# Reshaping a Nanobody Surface Against Carbon Monoxide Dehydrogenase

The target is bacterial carbon monoxide dehydrogenase, and the sequence shown may be one domain of it.

Target sequence, numbered from its first residue: MISLGLNLIVHKSIGIVWDFLNNIEAVASCVPTMAKYQLIDDDTLRCDLRLKLGLIPLESKAEVKITRREENRCLKIEGRTEAGDSLKRFGKLKRDTITHLKIAIGFQQVGPKETLIDFQLRAQAEGQLKRVYDSIIRGQREKMERQFIANLELRLGVKTFVQARKQDSDRPVCM

Starting nanobody, numbered sequentially rather than by an antibody scheme: DVQLVESGGGLVQPGGSLRLSCAASESTLSNIMMAWYRQGPGEQRELVAVIFSNGNTYYADSVKGRFTISRDNAKNMVYLLMSNLRPEDTAVYYCNRNMREPWGQGTQVTVSS

Folding the sequences together gives this model.
């Protein structure tokens, strides 16, 4: 099991933040590895994810769906990814090429015009697939988080602030 | 890579209207999320409007009720209809579908009495 967390303070009211982020395309538009996507229905998206390590593209395919929506409080997304050929070769993967994802985005008013956004990702991966993902996370997490934050700031038109400390195992806002 | 080309800007009086256009050279703009951004003198680029692939829209508070984003799938175009323009709308306007894509040249809108 892989668990990642990110907390941001945004200088926007919770309604404005919610109105943008309660859309699977809006969330996808902020993902730095998003190469292309197709909206299957209002809540379901298929996509190709790509991460370049030098000249070698590591690719995967995913399908994700919003499974719960609680206005101004919680957005839950579930899905699966499958490693592409380049990622299989890079990780010497033989049988465990599929990962199940659960993503939770929590929203909380924390000041007059300040919103806490709590991003949580949990990925079920085993054996060699988990070791590959752990290695990629160690090398790329900080860069990908900065890119994700920059994308979100552009979409919301504000600066954000990473909360001083967030443990990956901390209790999420959206349960 | 997709090249996005903005057009339709110009000089307009306060209260006037303009329609901006966004075209792509090598890719369809249908059934994907598209957005308009603007950058005023000495300011950071800011979101103006979004059209999602399902046709739903989202607007920045500063333009809500005055601007309309739309799409013409047959012509492969995305538009921004700007009405009741104000001096503070003066900016270079850009369209973009993916924040990883390079920004185009944009189209200048100047609202001046």
């Amino acid at each position: 099991m892989i668990s990642l967390g990110l907390n941001l303070i945004v200088h926007k009211s919770i309604g404005i933040v919610w109105d943008f982020l309660n859309n699977i395309e809006a969330v996808a538009s902020c993902v730095p590895t998003m190469a292309k996507y197709q909206l299957i229905d209002d809540d379901t998206l298929r996509c190709d994810l790509r991460l370049k390590l030098g000249l070698i593209p590591l690719e995967s395919k995913a399908e994700v769906k919003i499974t719960r929506r609680e206005e101004n409080r919680c957005l839950k997304i579930e899905g699966r990814t499958e490693a592409g050929d380049s990622l299989k070769r890079f990780g010497k993967l033989k049988r465990d090429t599929i990962t199940h994802l659960k993503i939770a985005i929590g929203f909380q008013q924390v000041g007059p015009k300040e919103t806490l956004i709590d991003f949580q990702l949990r990925a079920q991966a085993e054996g060699q697939l988990k070791r590959v993902y752990d290695s990629i996370i160690r090398g790329q997490r900080e860069k990908m988080e900065r890119q994700f934050i920059a994308n979100l700031e552009l979409r919301l038109g504000v600066k954000t602030f990473v909360q001083a400390r967030k443990q990956d195992s901390d209790r999420p806002v959206c349960m | 890579d997709v090249q996005l080309v903005e057009s339709g800007g110009g000089l307009v009086q306060p209260g006037g209207s303009l329609r901006l256009s966004c075209a792509a050279s090598e890719s369809t703009l249908s059934n994907i999320m598209m957005a308009w951004y603007r950058q005023g003198p000495g300011e950071q680029r800011e979101l103006v409007a979004v059209i999602f692939s399902n046709g739903n829209t989202y607007y920045a508070d500063s333009v809500k009720g005055r601007f309309t984003i739309s799409r013409d799938n047959a012509k492969n175009m995305v538009y921004l209809l700007m009405s009741n323009l104000r001096p503070e709308d003066t900016a270079v306007y850009y369209c973009n579908r993916n924040m990883r894509e390079p920004w185009g040249q944009g189209t200048q809108v100047t609202v001046s009495s």

Every structure here, and every verdict on binding, comes from computation and not from laboratory measurement.

## 1. Y58S

The first candidate swaps Y58, in the nanobody's CDR2, for serine. The change is expected to hurt, so the starting design remains the running best. Y58 rests against D19 and F20 of the target, giving F20 an aromatic partner. S58 has no side-chain placement the model can settle on. The likely reason is size: serine is too small and too polar to replace the ring's contact with F20.

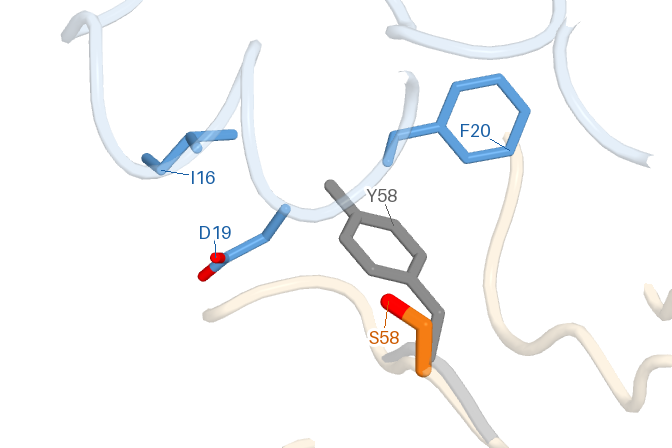
Close-up of Y58S, with the old side chain gray, the new one orange and target residues I16, D19 and F20 blue, the variant being laid onto the earlier design's pose. Dashes in these pictures mark polar contacts in a single prediction; the text follows the consensus of the predictions, so the two can differ.

## 2. I32Y

At position 32 in CDR1, the candidate exchanges isoleucine for tyrosine. This swap is expected to help a great deal, and the candidate becomes the running best. I32 makes only faint contact with the target's E25 and Y37, whereas Y32 lies firmly against the target's Y37. An aromatic side chain probably suits this tyrosine better than a branched aliphatic one. Elsewhere, the binder's F52 gains contact with F20, while its M99 lets go of S29.

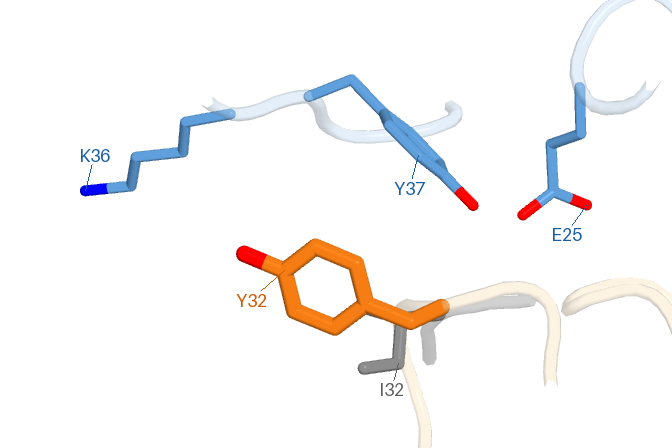
Close-up of I32Y, showing target residues E25, K36 and Y37.

## 3. M99I

M99I falls in CDR3, and it is expected to help; the running best now carries I99 along with Y32. The old methionine sits against L154 and R155 of the target. The new isoleucine turns instead to A35 and the target's Y37, a patch where a compact nonpolar side chain plausibly fits well. Nearby, the binder's M33 reaches F20 and its N98 forms a hydrogen bond to R155, while Y58 gives up its contact with D19. Those shifts may contribute as much as the new side chain does.

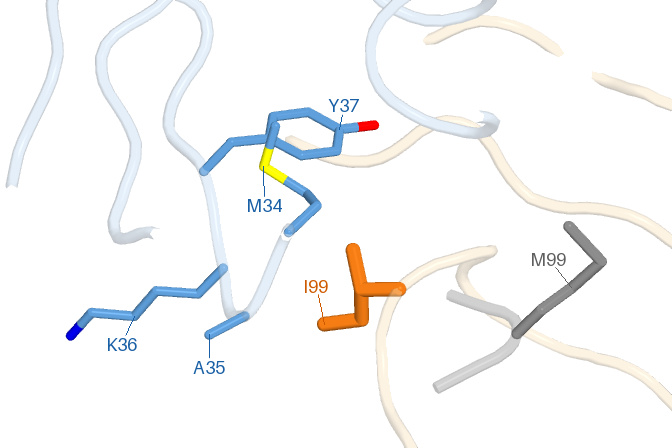
Close-up of M99I, showing target residues M34, A35, K36 and Y37, with the old binder laid onto the new pose.

## 4. N98L

Next to I99 in CDR3, N98 gives way to leucine. The swap is expected to hurt badly and is not kept. In the running best, N98 both touches the target's R155 and hydrogen-bonds to it. L98 still touches R155 but cannot form that bond, and a nonpolar side chain is a poor match for a charged one, which may explain part of the loss. The binder's M33 also loses F20 and S29, and its framework Y37 loses a hydrogen bond to R155. New contacts from N54 to D42 and from Y58 to D19 do not make up for this in the prediction.

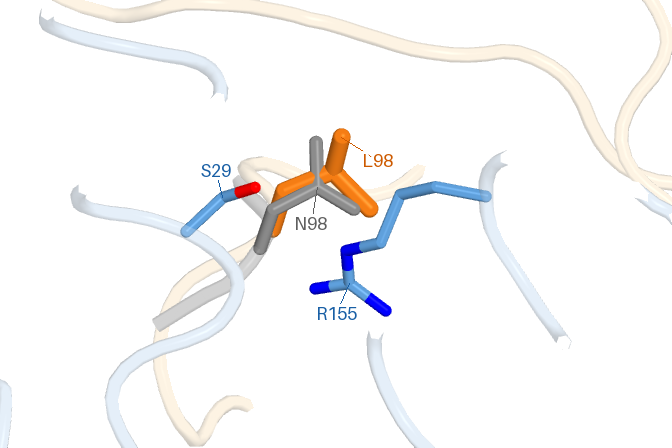
Close-up of N98L, showing target residues S29 and R155.

## 5. Y32L

This candidate returns to CDR1 and replaces Y32 with leucine. Expect it to hurt badly, according to the model; Y32 stays in the running best. Y32 lies against the target's Y37, and its side chain hydrogen-bonds to that residue's backbone. L32 keeps the packing but not the bond. Leucine has neither a ring nor a hydroxyl, and the lack of both is the probable cause. The effects spread: M33 loses F20, N98 loses its hydrogen bond to R155, and D61 loses a salt bridge with the target's K12. Small gains by N54, Y58 and I99 accompany these losses.

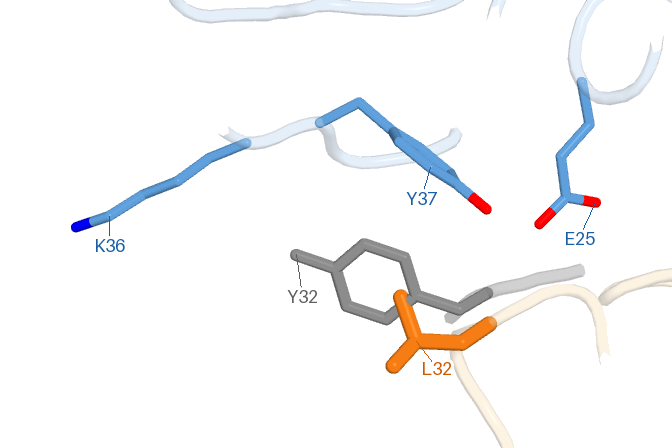
Close-up of Y32L, showing target residues E25, K36 and Y37.

## 6. F52Y and I99P

Two swaps arrive together, F52Y in CDR2 and I99P in CDR3. The pair is expected to hurt badly, and the running best is unchanged. F52 packs against F20, N23 and A26 of the target. Y52 keeps N23 and A26 and gains a side-chain hydrogen bond to the backbone of F20, but it loses its packing there. P99 leaves A35 and the target's Y37 for L154 and R155. Meanwhile M33 loses F20, and N98 loses all its listed contact with R155. Since the swaps were never separated, the blame cannot be assigned to either one.

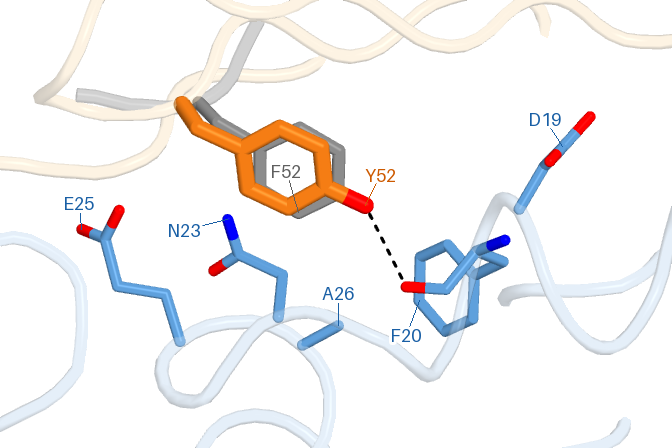
Close-up of F52Y, showing target residues D19, F20, N23, E25 and A26.

## 7. N54Y

N54, also in CDR2, becomes tyrosine in this candidate. The swap is expected to hurt badly, and asparagine stays in the running best. N54 is a light presence at the interface, only grazing N23, E25 and D42 of the target. Y54 has no placement the model trusts. Tyrosine is much larger than asparagine, so a lack of room is a reasonable guess, but without a reliable position for the ring the contacts cannot confirm it.

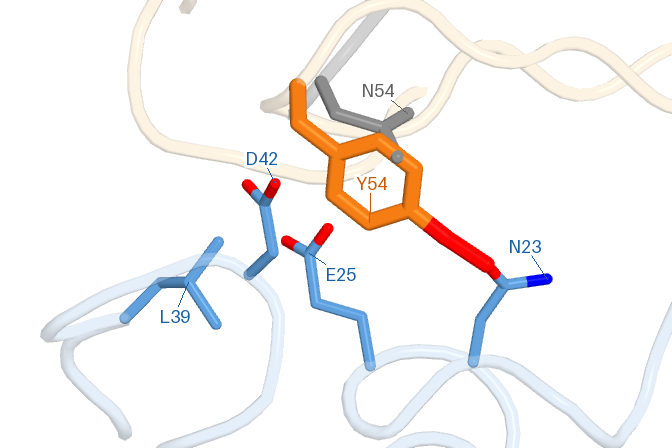
Close-up of N54Y, showing target residues N23, E25, L39 and D42.

## 8. F52L and Y58Q

Here F52 becomes leucine and Y58 becomes glutamine, both in CDR2. Together they are expected to hurt badly, and neither is carried forward. F52 has packed against F20, N23 and A26, and Y58 against I16 and F20. L52 merely grazes N23 and E25, while Q58 has slight contact with D19 and F20. Both swaps remove an aromatic ring near F20, which probably weakens the hold there. The whole binder also shifts on the target, losing the D61 salt bridge with K12 and the N98 contacts with R155, so the share owed to each swap is unknown.

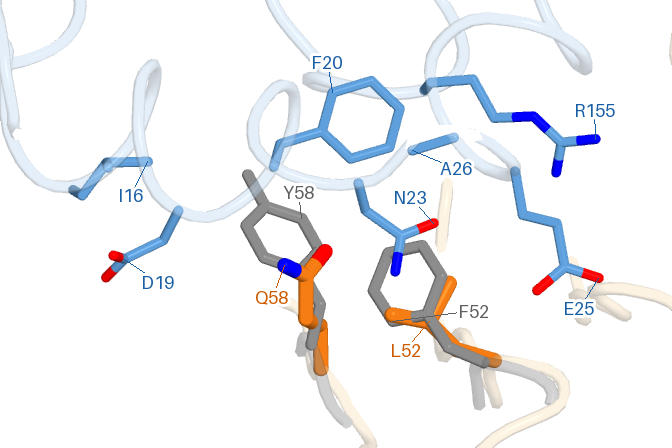
Close-up of F52L and Y58Q, showing target residues I16, D19, F20, N23, E25, A26 and R155.

## 9. S53A

With S53A, a CDR2 serine loses only its hydroxyl. Even so, the swap is expected to hurt badly, and S53 stays. In the running best, S53 bonds to the target's E25 twice over, through its backbone and through its side chain. A53 retains the backbone hydrogen bond alone. Alanine cannot supply the polar group that E25 would otherwise engage, a likely reason for the result. M33 also loses F20, and N98 loses R155, while R100 gains a hydrogen bond to the backbone of M34 and I99 touches N151.

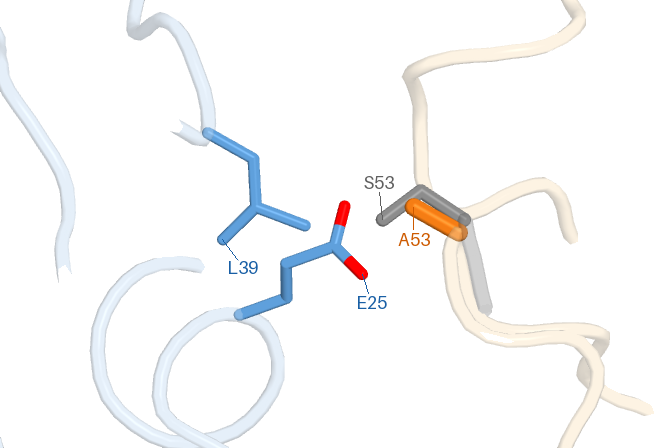
Close-up of S53A, showing target residues E25 and L39.

## 10. Y58W and N98G

This candidate pairs Y58W in CDR2 with N98G in CDR3. The combination is expected to help a great deal, and both swaps enter the running best. Y58 packs against I16 and F20; W58 covers I16, D19 and F20, and its side chain hydrogen-bonds to the backbone of I16. N98 gives up its hydrogen bond and packing at R155, and G98 has only faint contact with S29, Y37 and R155 of the target. L47 gains F20, N54 gains L39, and N56 gains a hydrogen bond to N23, although the D61 salt bridge with K12 disappears. Tryptophan's broad ring system is a plausible source of the gain, but the two swaps were not tested apart.

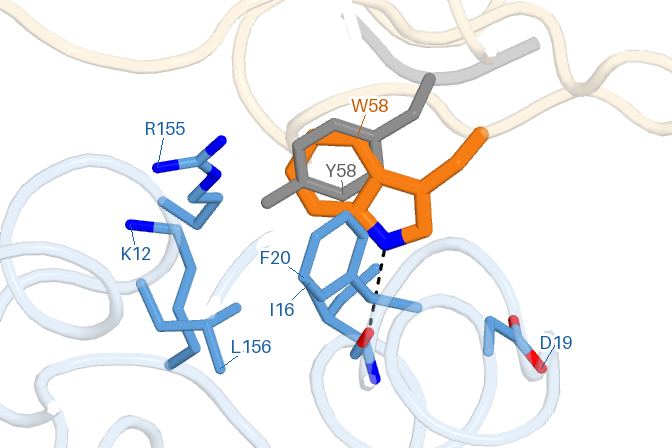
Close-up of Y58W, showing target residues K12, I16, D19, F20, R155 and L156.

## 11. G98Y

Now G98, in CDR3, takes on a tyrosine side chain. That is expected to hurt badly, and the running best keeps glycine. Y98 does gain packing against the target's Y37, where G98 has only a faint touch. Yet I99 loses its own contact with that same Y37 and turns to N151 and L154. A bulky neighbor may be crowding I99 out. M33 also loses F20, and N56 loses its hydrogen bond to N23.

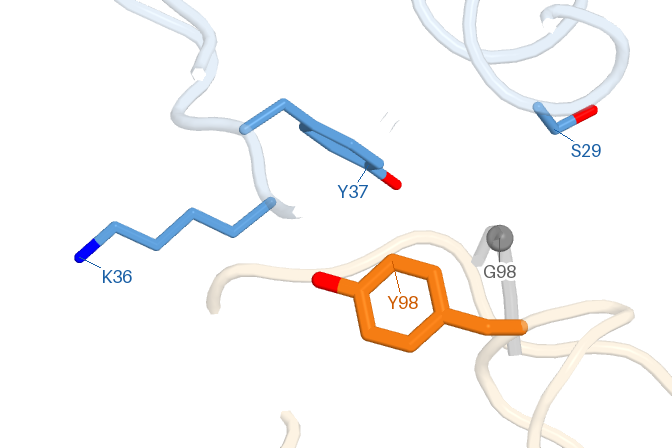
Close-up of G98Y, showing target residues S29, K36 and Y37.

## 12. S53D

S53 is tested again in CDR2, this time as aspartate. The swap is expected to hurt badly, leaving S53 in place. Serine's backbone and side chain both hydrogen-bond to the target's E25, but D53 has no dependable modelled position. Aspartate and glutamate both normally carry negative charge, so repulsion is the likely problem.

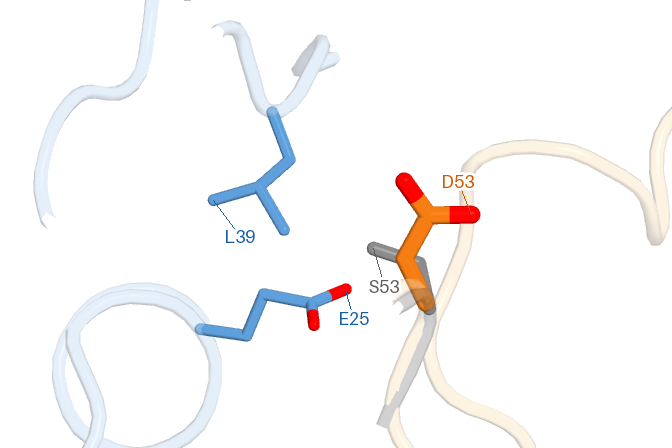
Close-up of S53D, showing target residues E25 and L39.

## 13. M33L

In CDR1, M33 is exchanged for leucine. The candidate is expected to hurt, though less severely than the one before it, and methionine stays in the running best. M33 packs against F20, E25 and S29, and its backbone hydrogen-bonds to E25 and the target's Y37. L33 keeps both backbone bonds but packs only on E25. Leucine's shorter side chain probably covers less of this surface. L47 loses F20 as well, while the binder's Y37 gains a hydrogen bond to R155.

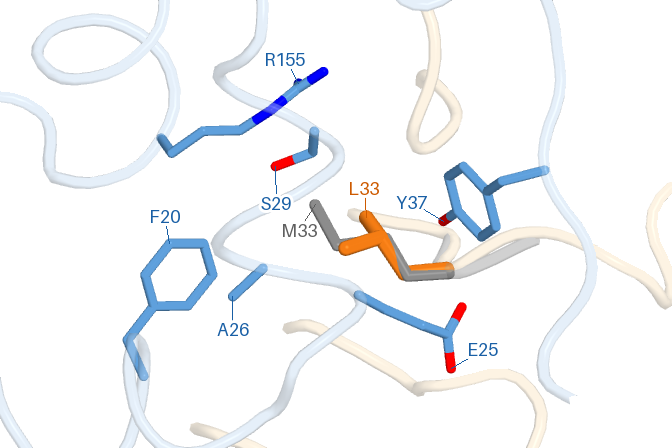
Close-up of M33L, showing target residues F20, E25, A26, S29, Y37 and R155.

## 14. M33T and F52V

M33T in CDR1 and F52V in CDR2 are made together. The double swap is expected to hurt badly, and neither part is adopted. M33 contributes the contacts just described, and F52 packs against F20, N23, E25 and A26. Neither T33 nor V52 is placed with confidence. Both replacements are smaller, so lost coverage around F20 is a fair inference, but the two effects cannot be told apart.

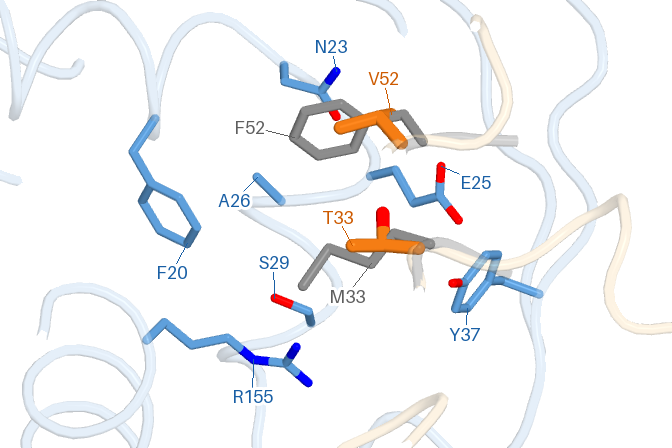
Close-up of M33T and F52V, showing target residues F20, N23, E25, A26, S29, Y37 and R155.

## 15. G98L

The last candidate puts leucine at position 98 in CDR3, in place of glycine. It is expected to hurt, and G98 remains. L98 packs against the target's Y37, but I99 gives up that residue and moves to N151 and L154. As with tyrosine here, added bulk may be displacing I99. The binder's Y37 gains a hydrogen bond to R155, which is not enough to offset the predicted loss.

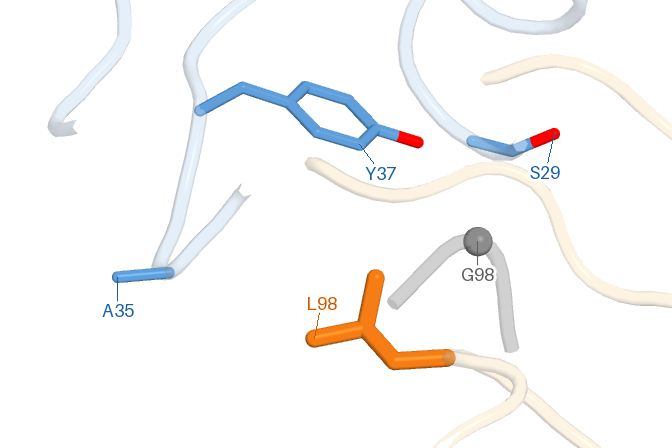
Close-up of G98L, showing target residues S29, A35 and Y37.

## The final design

The overall best is the candidate from trial 10, which differs from the start by I32Y, M99I, Y58W and N98G, and is expected to be far better than the starting nanobody.

Final nanobody sequence: DVQLVESGGGLVQPGGSLRLSCAASESTLSNYMMAWYRQGPGEQRELVAVIFSNGNTWYADSVKGRFTISRDNAKNMVYLLMSNLRPEDTAVYYCNRGIREPWGQGTQVTVSS

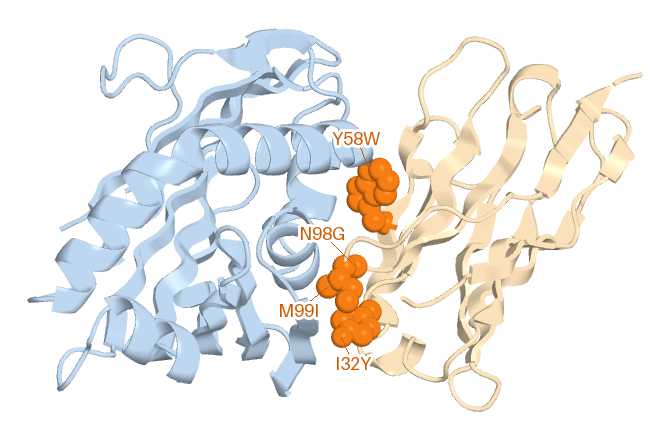
The whole final complex, with the target pale blue, the binder pale orange and the side chains that differ from the start shown as orange spheres.

## What this target wants from a binder

Around the target's F20, the predictions favor broad, nonpolar or aromatic contact. M33 is preferred to leucine there. Position 58 favors a large aromatic over serine, with tryptophan the best seen, though it arrived alongside N98G. Phenylalanine at 52 also looks valuable, but every replacement there came with a second swap, so that lesson is less certain.

Beside E25, position 53 wants a small, neutral side chain that can hydrogen-bond. Serine meets that need; alanine loses the side-chain bond, and aspartate brings an unwelcome negative charge. At neighboring position 54, asparagine is favored over bulky tyrosine.

At the target's Y37, position 32 favors tyrosine over either isoleucine or leucine. I99 packs on the same residue and on A35, and is preferred to methionine; proline fared badly, but only in a pair. Position 98 should stay slim once W58 is present, since both tyrosine and leucine are predicted to be worse than glycine. Leucine also did poorly there before W58 arrived, when asparagine was bonding to R155.

The choices to avoid, then, are shrinking the side chains around F20, placing negative charge beside E25, and adding bulk at positions 54 or 98.